# Shaping a minibinder against a head-tail adaptor protein

The target is a head-tail adaptor protein from Bacillota, or possibly one domain of it. Proteins of this kind help join a bacteriophage's head to its tail.

Target sequence: MSVLERLWKDKMAVYRWEEQTINNITSSDEILVATDVKCQYSKGSLNDVGEDGAPNLVNSYTLFCGINTDIKEGDKVIVTQRNGKKITLIVGEGFPYTNHQEFNVKRSEKA

Starting binder, 89 residues: SLSEKEAVEVLIELLRIFIKEFKSEEAAEALEEVKRKGLSPYQISSILTALIYETAKTANKRDLQKLSNMQTLVNLAIEEYEEELAANQ

Predicted structure:
């Protein structure tokens, strides 16, 4: 287990829209791609320390998970936090590294 | 041989390089070594926040997101370290 993975306290299920054609009828269904995946959901953390007009981030959220997790931009994830609370997120831009990946995420207002 | 002070200074310079290159995994490993040298959670938090802020002054929006993510990992690591110290009292 990497140093980073030790820090992650959440679990998630990942869902994806897939088209399928059965008897010449095309439909789109949300399928479960992965379940019980160790992850970390967090609000953006970069703080202004009161210096020279430092840049700030507002309303950003991040999802951390392993590099081999089957997840991509556009997926829906349901994160179960350490306290059991569930949060629904839509996956945005990804930032891959050697052993893990990070995603911008947005909260889904319609659970 | 390197003194303890010199070893800490080398580790801090490695952290600076890794942060500027957005190498969060390497920074996390270097942070474990700094922790083993006995620096307090406060000292470590102060150093890393300063290094991240330094890099953030010239960062574009995408790199700011990477630095925010790195600060989040730092905060989680500091929380864990504080818990370890409390458990050993």
């Amino acid at each position: 287990m990497s140093v980073l993975e030790r820090l992650w306290k959440d679990k998630m299920a990942v869902y994806r829209w897939e088209e399928q054609t059965i008897n010449n009828i095309t439909s789109s269904d949300e399928i479960l791609v992965a379940t019980d995946v160790k992850c970390q959901y967090s609000k953006g953390s970069l703080n202004d320390v009161g210096e020279d007009g430092a840049p700030n981030l507002v309303n950003s959220y991040t999802l951390f998970c392993g590099i081999n997790t089957d997840i991509k931009e556009g997926d829906k994830v349901i994160v179960t936090q350490r306290n059991g609370k569930k949060i629904t997120l839509i996956v945005g831009e990804g930032f891959p590294y050697t052993n893990h990946q990070e995603f911008n995420v947005k909260r889904s207002e319609k659970a | 041989s390197l003194s303890e002070k010199e070893a800490v200074e080398v580790l801090i310079e490695l952290l600076r390089i890794f942060i500027k290159e957005f190498k969060s995994e390497e920074a996390a490993e270097a942070l474990e070594e700094v922790k083993r040298k006995g620096l307090s959670p406060y000292q470590i938090s102060s150093i890393l926040t300063a290094l991240i802020y330094e890099t953030a002054k010239t960062a574009n929006k995408r790199d700011l997101q990477k630095l925010s993510n790195m600060q989040t990992l730092v905060n989680l690591a500091i929380e864990e370290y504080e818990e370890e110290l409390a458990a050993n009292q």

The site on the target takes in a short helix (Val3, Leu4, Arg6, Leu7), a strand surface (Gln40, Thr62, Phe64, Glu93, Phe95, Glu102), and loops around Ser45, Leu57 and Tyr97. The binder initially meets it mainly through helices 2 and 4. Every structure and binding effect here is computed rather than measured.

## The edge of the strands and binder helix 3

Step 1 is Arg62Trp. The binder's arginine forms a salt bridge with target Glu93 and rests on target Phe95. The predicted effect is that binding gets much weaker. Tryptophan finds no lasting contact, and binder Gln71 and Thr72 lose hold of target Ser45. Its rigid bulk may fit poorly here and unsettle helix 4.

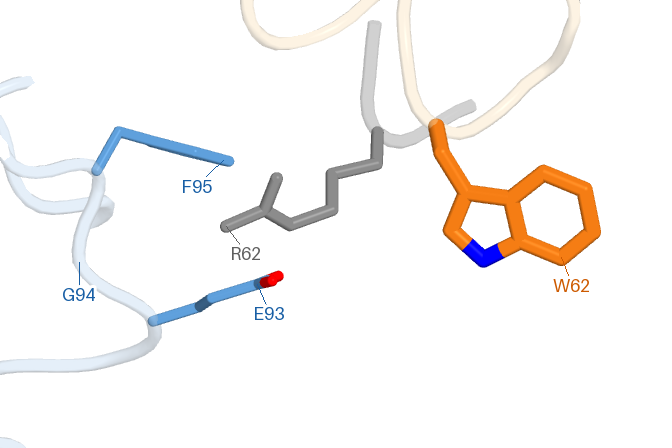
Arg62Trp beside target Glu93, Gly94 and Phe95, with the old side chain gray, the new one orange and target residues blue. Only one of the repeated predictions is pictured each time, with dashes for its possible hydrogen bonds; the discussion ignores those that don't recur across predictions.

Step 2, Leu51Phe, changes a helix 3 residue with no regular target contact. In this model, the swap appears to leave the binder better at binding, and it is carried forward. Phenylalanine makes no regular contact either, so the interface does not explain the gain. Better packing within the binder is one possibility.

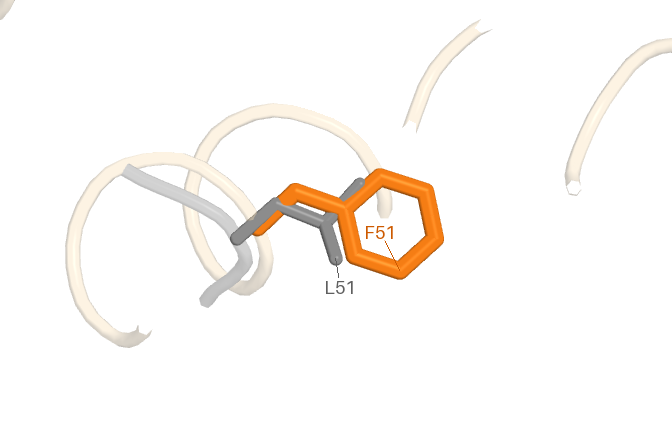
Leu51Phe, with no target residue near enough to be drawn.

## Around the target's Tyr97 loop and short helix

Step 3 is Ser24Met, at a binder loop serine that grazes target Tyr97, His100 and Glu102. Against the best design so far, predicted binding is weaker. Methionine lies against Tyr97 and Glu102, but binder Ser68 loses its hydrogen bond to the target's Leu46 backbone. Fitting the longer side chain may cost alignment elsewhere.

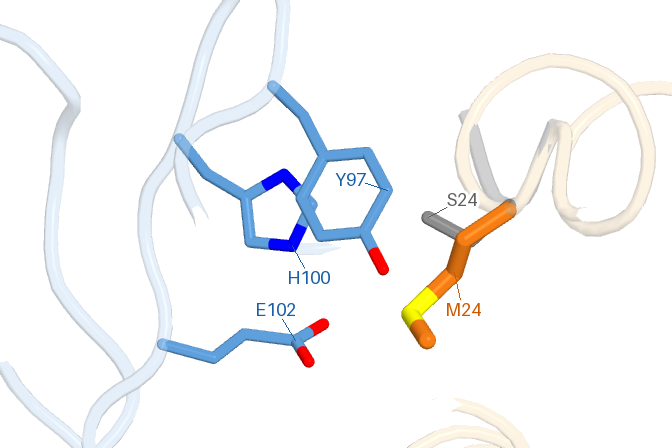
Ser24Met with target Tyr97, His100 and Glu102.

Step 4, Phe22Tyr, adds a hydroxyl to a binder ring that only brushes target Tyr97. The likely effect is that predicted binding gets much weaker. Tyrosine brushes the same residue, while binder Glu25 loses backbone hydrogen bonds to target Asn99 and His100. The hydroxyl may disturb the local packing that positions Glu25.

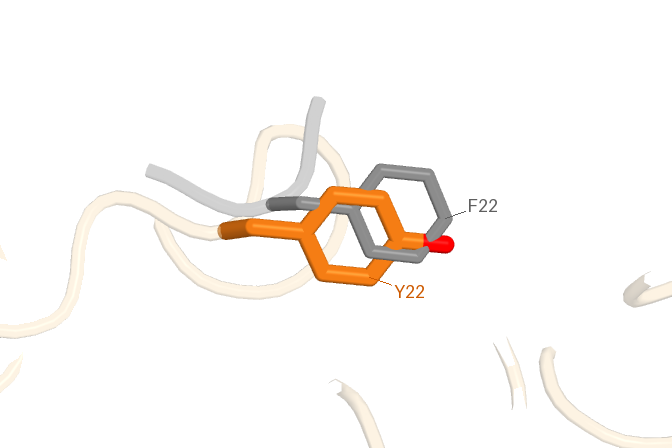
Phe22Tyr, with no target residue within drawing range.

Step 5 is Ala28Gln/Tyr53Phe. The alanine sits against target Val3 and Leu4, and the tyrosine against target Leu46. In this model, the pair appears to leave the binder far worse at binding. Glutamine keeps alanine's partners, phenylalanine loses Leu46, and binder Glu25 trades some loop contacts for target Ser2 and Val3. Crowding at position 28 or the missing hydroxyl at 53 could be responsible.

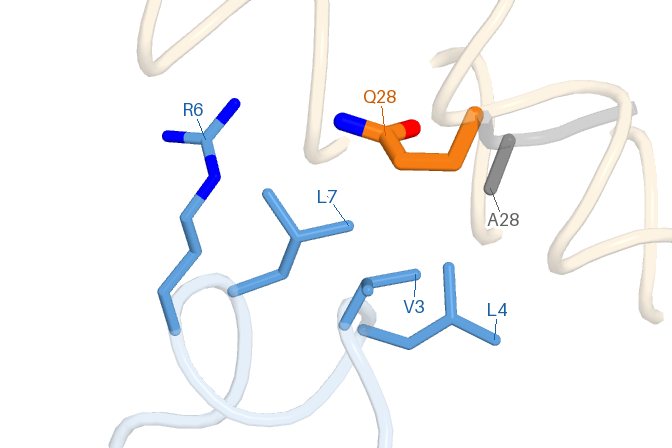
Ala28Gln with target Val3, Leu4, Arg6 and Leu7.

## Binder helices 2 and 4 across the site

Step 6 is Asn75Lys, where the binder's asparagine lightly touches target Ser45. Compared with the best design so far, computed binding is weaker. Lysine reaches the target's Lys43 backbone, but binder Ser68 and Thr72 both lose hydrogen bonds to Ser45. The new bond seems a poor exchange for those two.

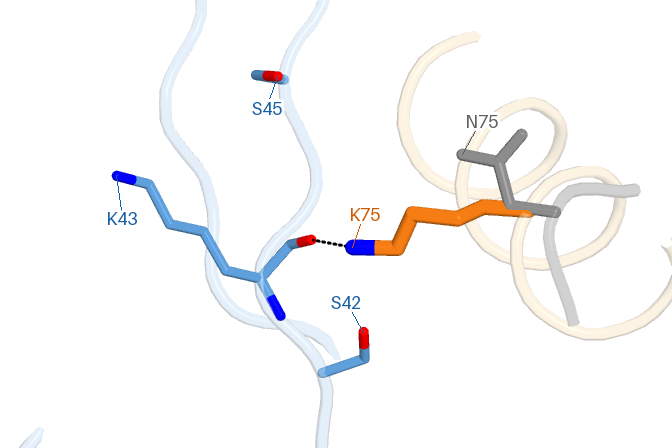
Asn75Lys with target Ser42, Lys43 and Ser45.

Step 7 is Glu25Gln. The binder's glutamate nestles against target residues 97 to 100, hydrogen bonding to the backbone of Thr98, Asn99 and His100 and to the histidine side chain. The expected effect is that binding gets weaker. Glutamine leaves the loop and touches only target Leu4. A charged carboxylate accepts hydrogen bonds more strongly than an amide, which probably matters against this run of backbone.

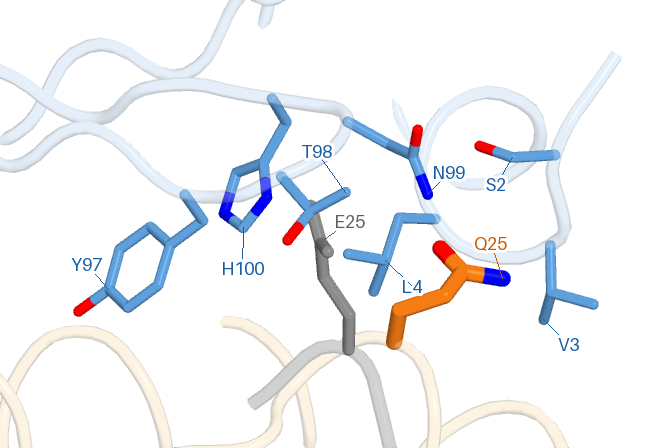
Glu25Gln with target Ser2 to Leu4 and Tyr97 to His100.

Step 8 is Leu73Phe/Leu76Lys. Binder Leu73 touches target Leu4 and Phe64, while Leu76 touches target Leu7 and Gln40. In this model, the pair appears to leave the binder much worse at binding. The complex cannot be placed with confidence, so its new contacts are unknown. Extra bulk or a charge could each disrupt this largely hydrophobic patch.

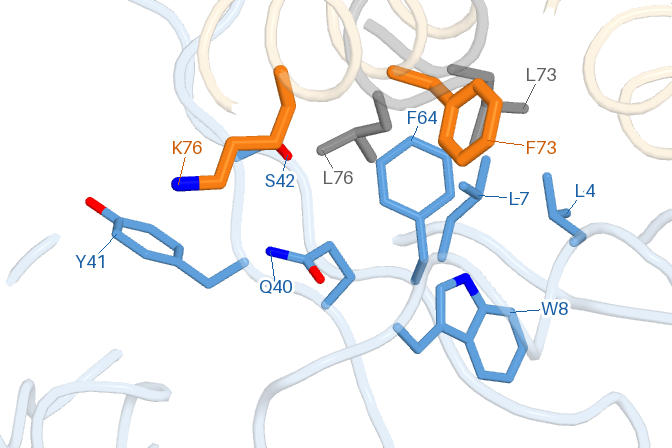
Leu73Phe/Leu76Lys with target Leu4, Leu7, Trp8, Gln40 and Phe64.

## Binder helix 1 and the target's Ser45 and Leu57 loops

Step 9 is Val10Ile/Gln71Leu. The binder's valine has no steady partner, and its glutamine lies against target Ser45. Against the best design so far, predicted binding is much stronger, and both swaps are kept. Ile10 reaches target Val3 and Leu7, while Leu71 covers target Ser45 and Leu46.

Helix 1 now joins the interface: binder Leu2 and Glu6 meet target Arg6, and binder Glu13 meets Val3. Binder Glu25 meanwhile loses contacts with target Thr98 and Asn99. More buried hydrophobic surface plausibly explains the gain, though neither swap is tested alone.

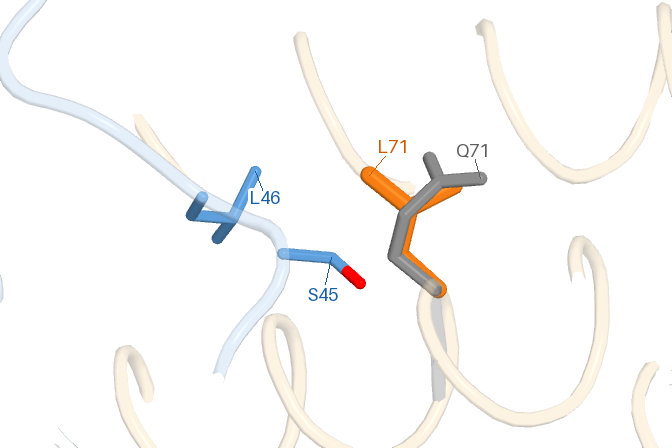
Gln71Leu with target Ser45 and Leu46.

Step 10 is Glu6Ala/Ile10Val. The binder's glutamate forms a salt bridge with target Arg6, and its isoleucine touches target Val3 and Leu7. The predicted effect is that binding gets neither stronger nor weaker, so neither swap is kept. Alanine only skims Arg6, and valine retains just Val3. The lost contacts seem dispensable, which hints that Leu71 matters more to the previous gain, without proving it.

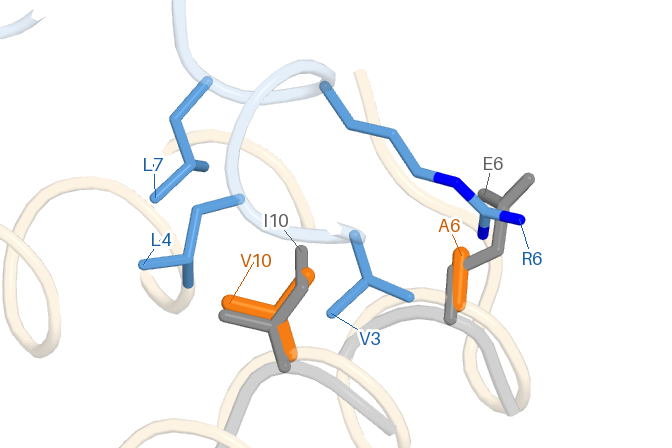
Glu6Ala/Ile10Val with target Val3, Leu4, Arg6 and Leu7.

Step 11 is Leu64Thr, at a binder leucine resting on target Leu57. In this model, the swap appears to leave the binder far worse at binding. Threonine touches target Pro55 and Leu57, but the binder shifts and helix 1 loses contacts with target Val3 and Arg6. Shorter, more polar and less suited to a helix, threonine probably makes a poorer anchor.

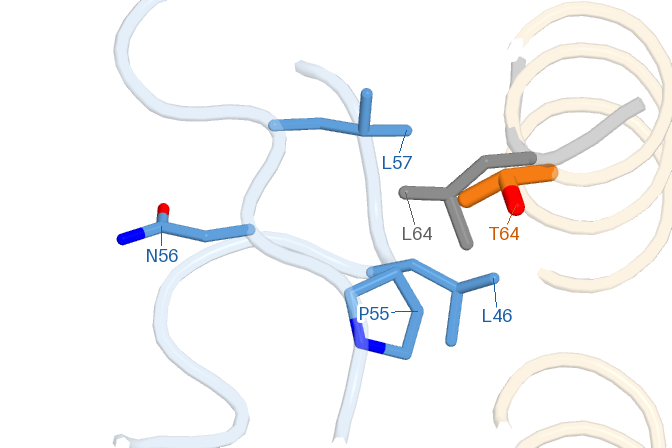
Leu64Thr with target Leu46, Pro55, Asn56 and Leu57.

Step 12 is Ser68Met. The binder's serine hydrogen bonds to the backbone of target Ser45 and Leu46. Next to the best design so far, predicted binding is equivalent, and serine stays. Methionine spreads across target residues 44 to 46 and 58 to 60, while binder Leu71 loses Ser45 and Leu46. The new packing appears to repay what it displaces and no more.

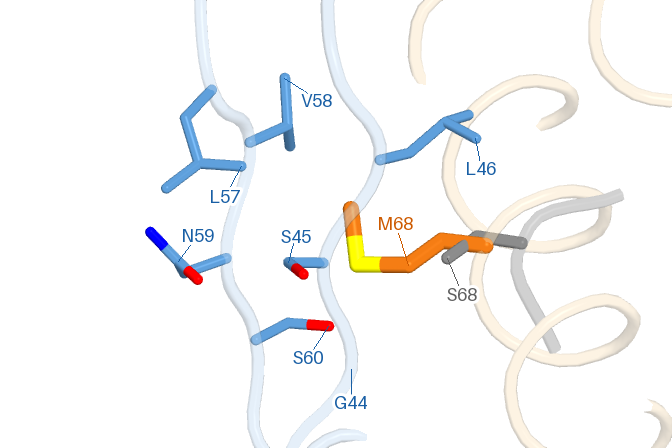
Ser68Met with target Gly44 to Leu46 and Leu57 to Ser60.

Step 13, Glu6Lys, reverses the binder charge that pairs with target Arg6. The likely effect is no real change in modelled binding, and glutamate stays. Lysine still lies against the arginine, without a salt bridge. Together with step 10, this suggests that the charge pair contributes little, perhaps because water screens it.

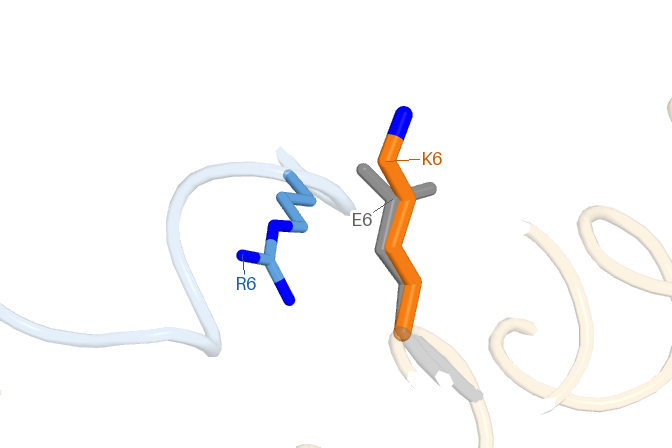
Glu6Lys with target Arg6.

## The strand surface around target Phe64 and Phe95

Step 14 is Asn69Asp/Leu73Met. The binder's asparagine hydrogen bonds to target Thr62 and Glu102 and touches target Phe64. Its leucine meets target Leu7, Trp8 and Phe64. In this model, the pair appears to leave the binder worse at binding. Aspartate keeps the Thr62 bond but faces Glu102 with a like charge, and methionine exchanges Trp8 for target Leu4. Repulsion is a plausible cause, although methionine may contribute.

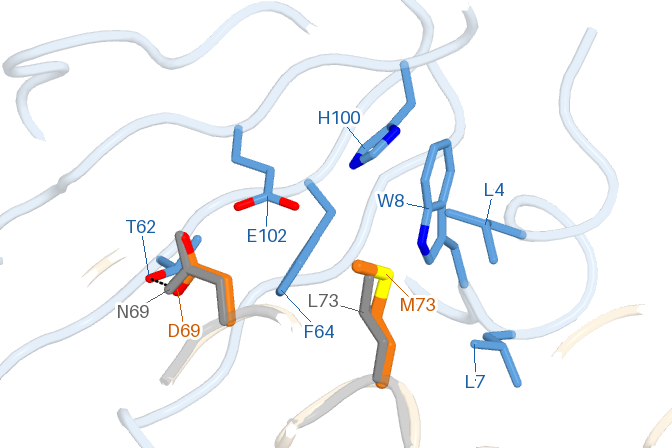
Asn69Asp/Leu73Met with target Leu4, Leu7, Trp8, Thr62, Phe64 and Glu102.

Step 15, Asn69Trp, replaces that same link to target Thr62 and Glu102. Against the best design so far, computed binding is much weaker. Tryptophan bonds to Thr62 but not Glu102. Binder Gln65 loses target Asn104, and binder Thr72 loses target Phe64. The large ring probably pushes its neighbors off the surface.

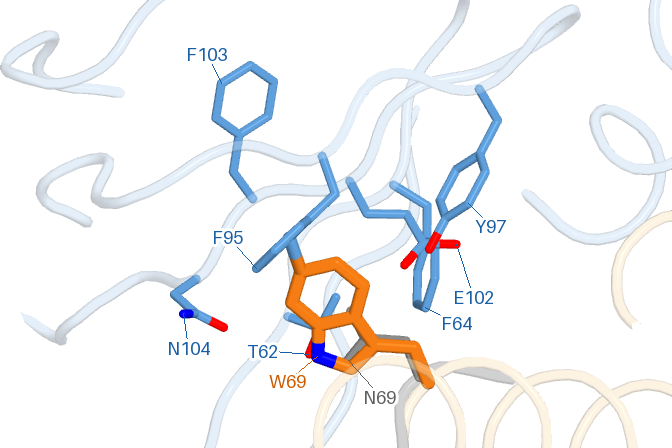
Asn69Trp with target Thr62, Phe64, Phe95, Tyr97, Glu102 and Asn104.

Step 16 is Arg62Thr, at the binder arginine that contacts target Glu93 and Phe95. The expected effect is that binding stays about the same, and arginine is retained. Threonine keeps Phe95 and gives up the salt bridge. That bridge therefore looks optional, and the loss in step 1 more likely reflects tryptophan's poor fit, though the binder has changed since.

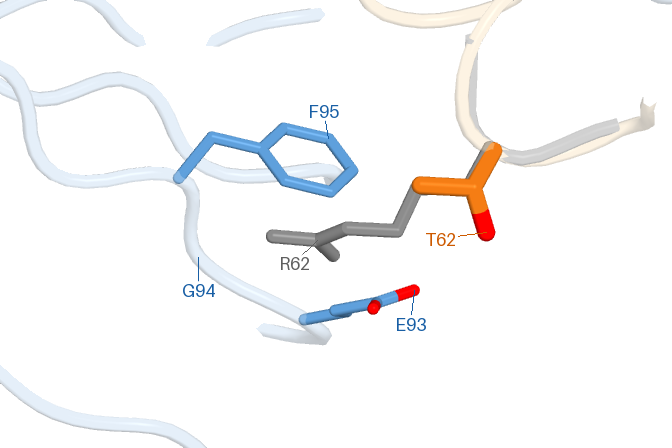
Arg62Thr with target Glu93, Gly94 and Phe95.

Step 17 is Ala59Ile/Asn69Arg. The binder's loop alanine has no regular target contact, while its asparagine bonds to target Thr62 and Glu102. In this model, the pair appears to leave the binder worse at binding. Isoleucine finds no partner. Arginine forms a salt bridge with Glu102 but drops the Thr62 hydrogen bond, and binder Arg62 and Gln65 come away from target Phe95. Crowding may outweigh the favorable charge, although an isoleucine effect cannot be excluded.

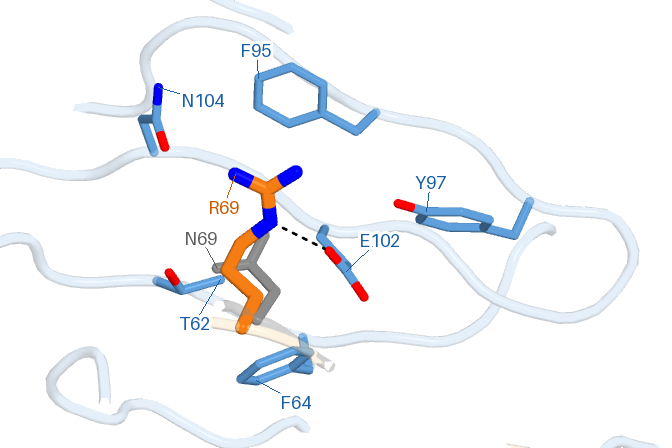
Asn69Arg with target Thr62, Phe64, Phe95, Tyr97, Glu102 and Asn104.

## The whole interface

The best design overall comes from step 9 and carries Val10Ile/Leu51Phe/Gln71Leu. It is predicted to bind much more strongly than the starting design, with a confidently modelled interface.

Final binder: SLSEKEAVEILIELLRIFIKEFKSEEAAEALEEVKRKGLSPYQISSILTAFIYETAKTANKRDLQKLSNMLTLVNLAIEEYEEELAANQ

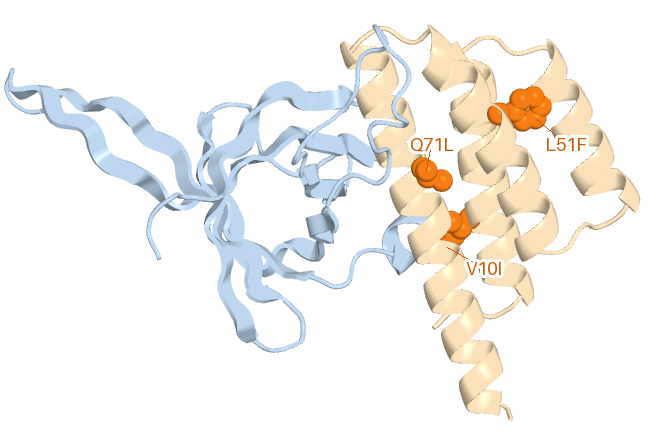
The final complex, with the target pale blue, the binder pale orange and side chains that differ from the start as orange spheres.

The predictions favor a binder whose helix 4 carries the interface. They favor leucine at binder position 64 against target Leu57, and at 71 against target Ser45 and Leu46. Leucines at 73 and 76, tested only in paired swaps, cover the target's patch of Leu7, Trp8, Gln40 and Phe64. Binder position 69 suits a compact, neutral asparagine that can bond to both target Thr62 and Glu102. Binder Ser68 and Thr72 hold the target's Ser45 loop, though methionine packing can substitute at 68.

Elsewhere, the predictions favor phenylalanine at binder positions 22 and 51, and accept isoleucine or valine at 10. Glutamate beats glutamine at 25 while that position grips the target's Tyr97 loop, a contact the final design no longer makes steadily. The salt bridges from binder positions 6 and 62 appear optional. The swaps to avoid are tryptophan at 62 or 69, threonine at 64, methionine at 24 and lysine at 75, and probably either charge at 69. Across this site, a new contact seems of little use if it pulls helix 4 away from its existing partners.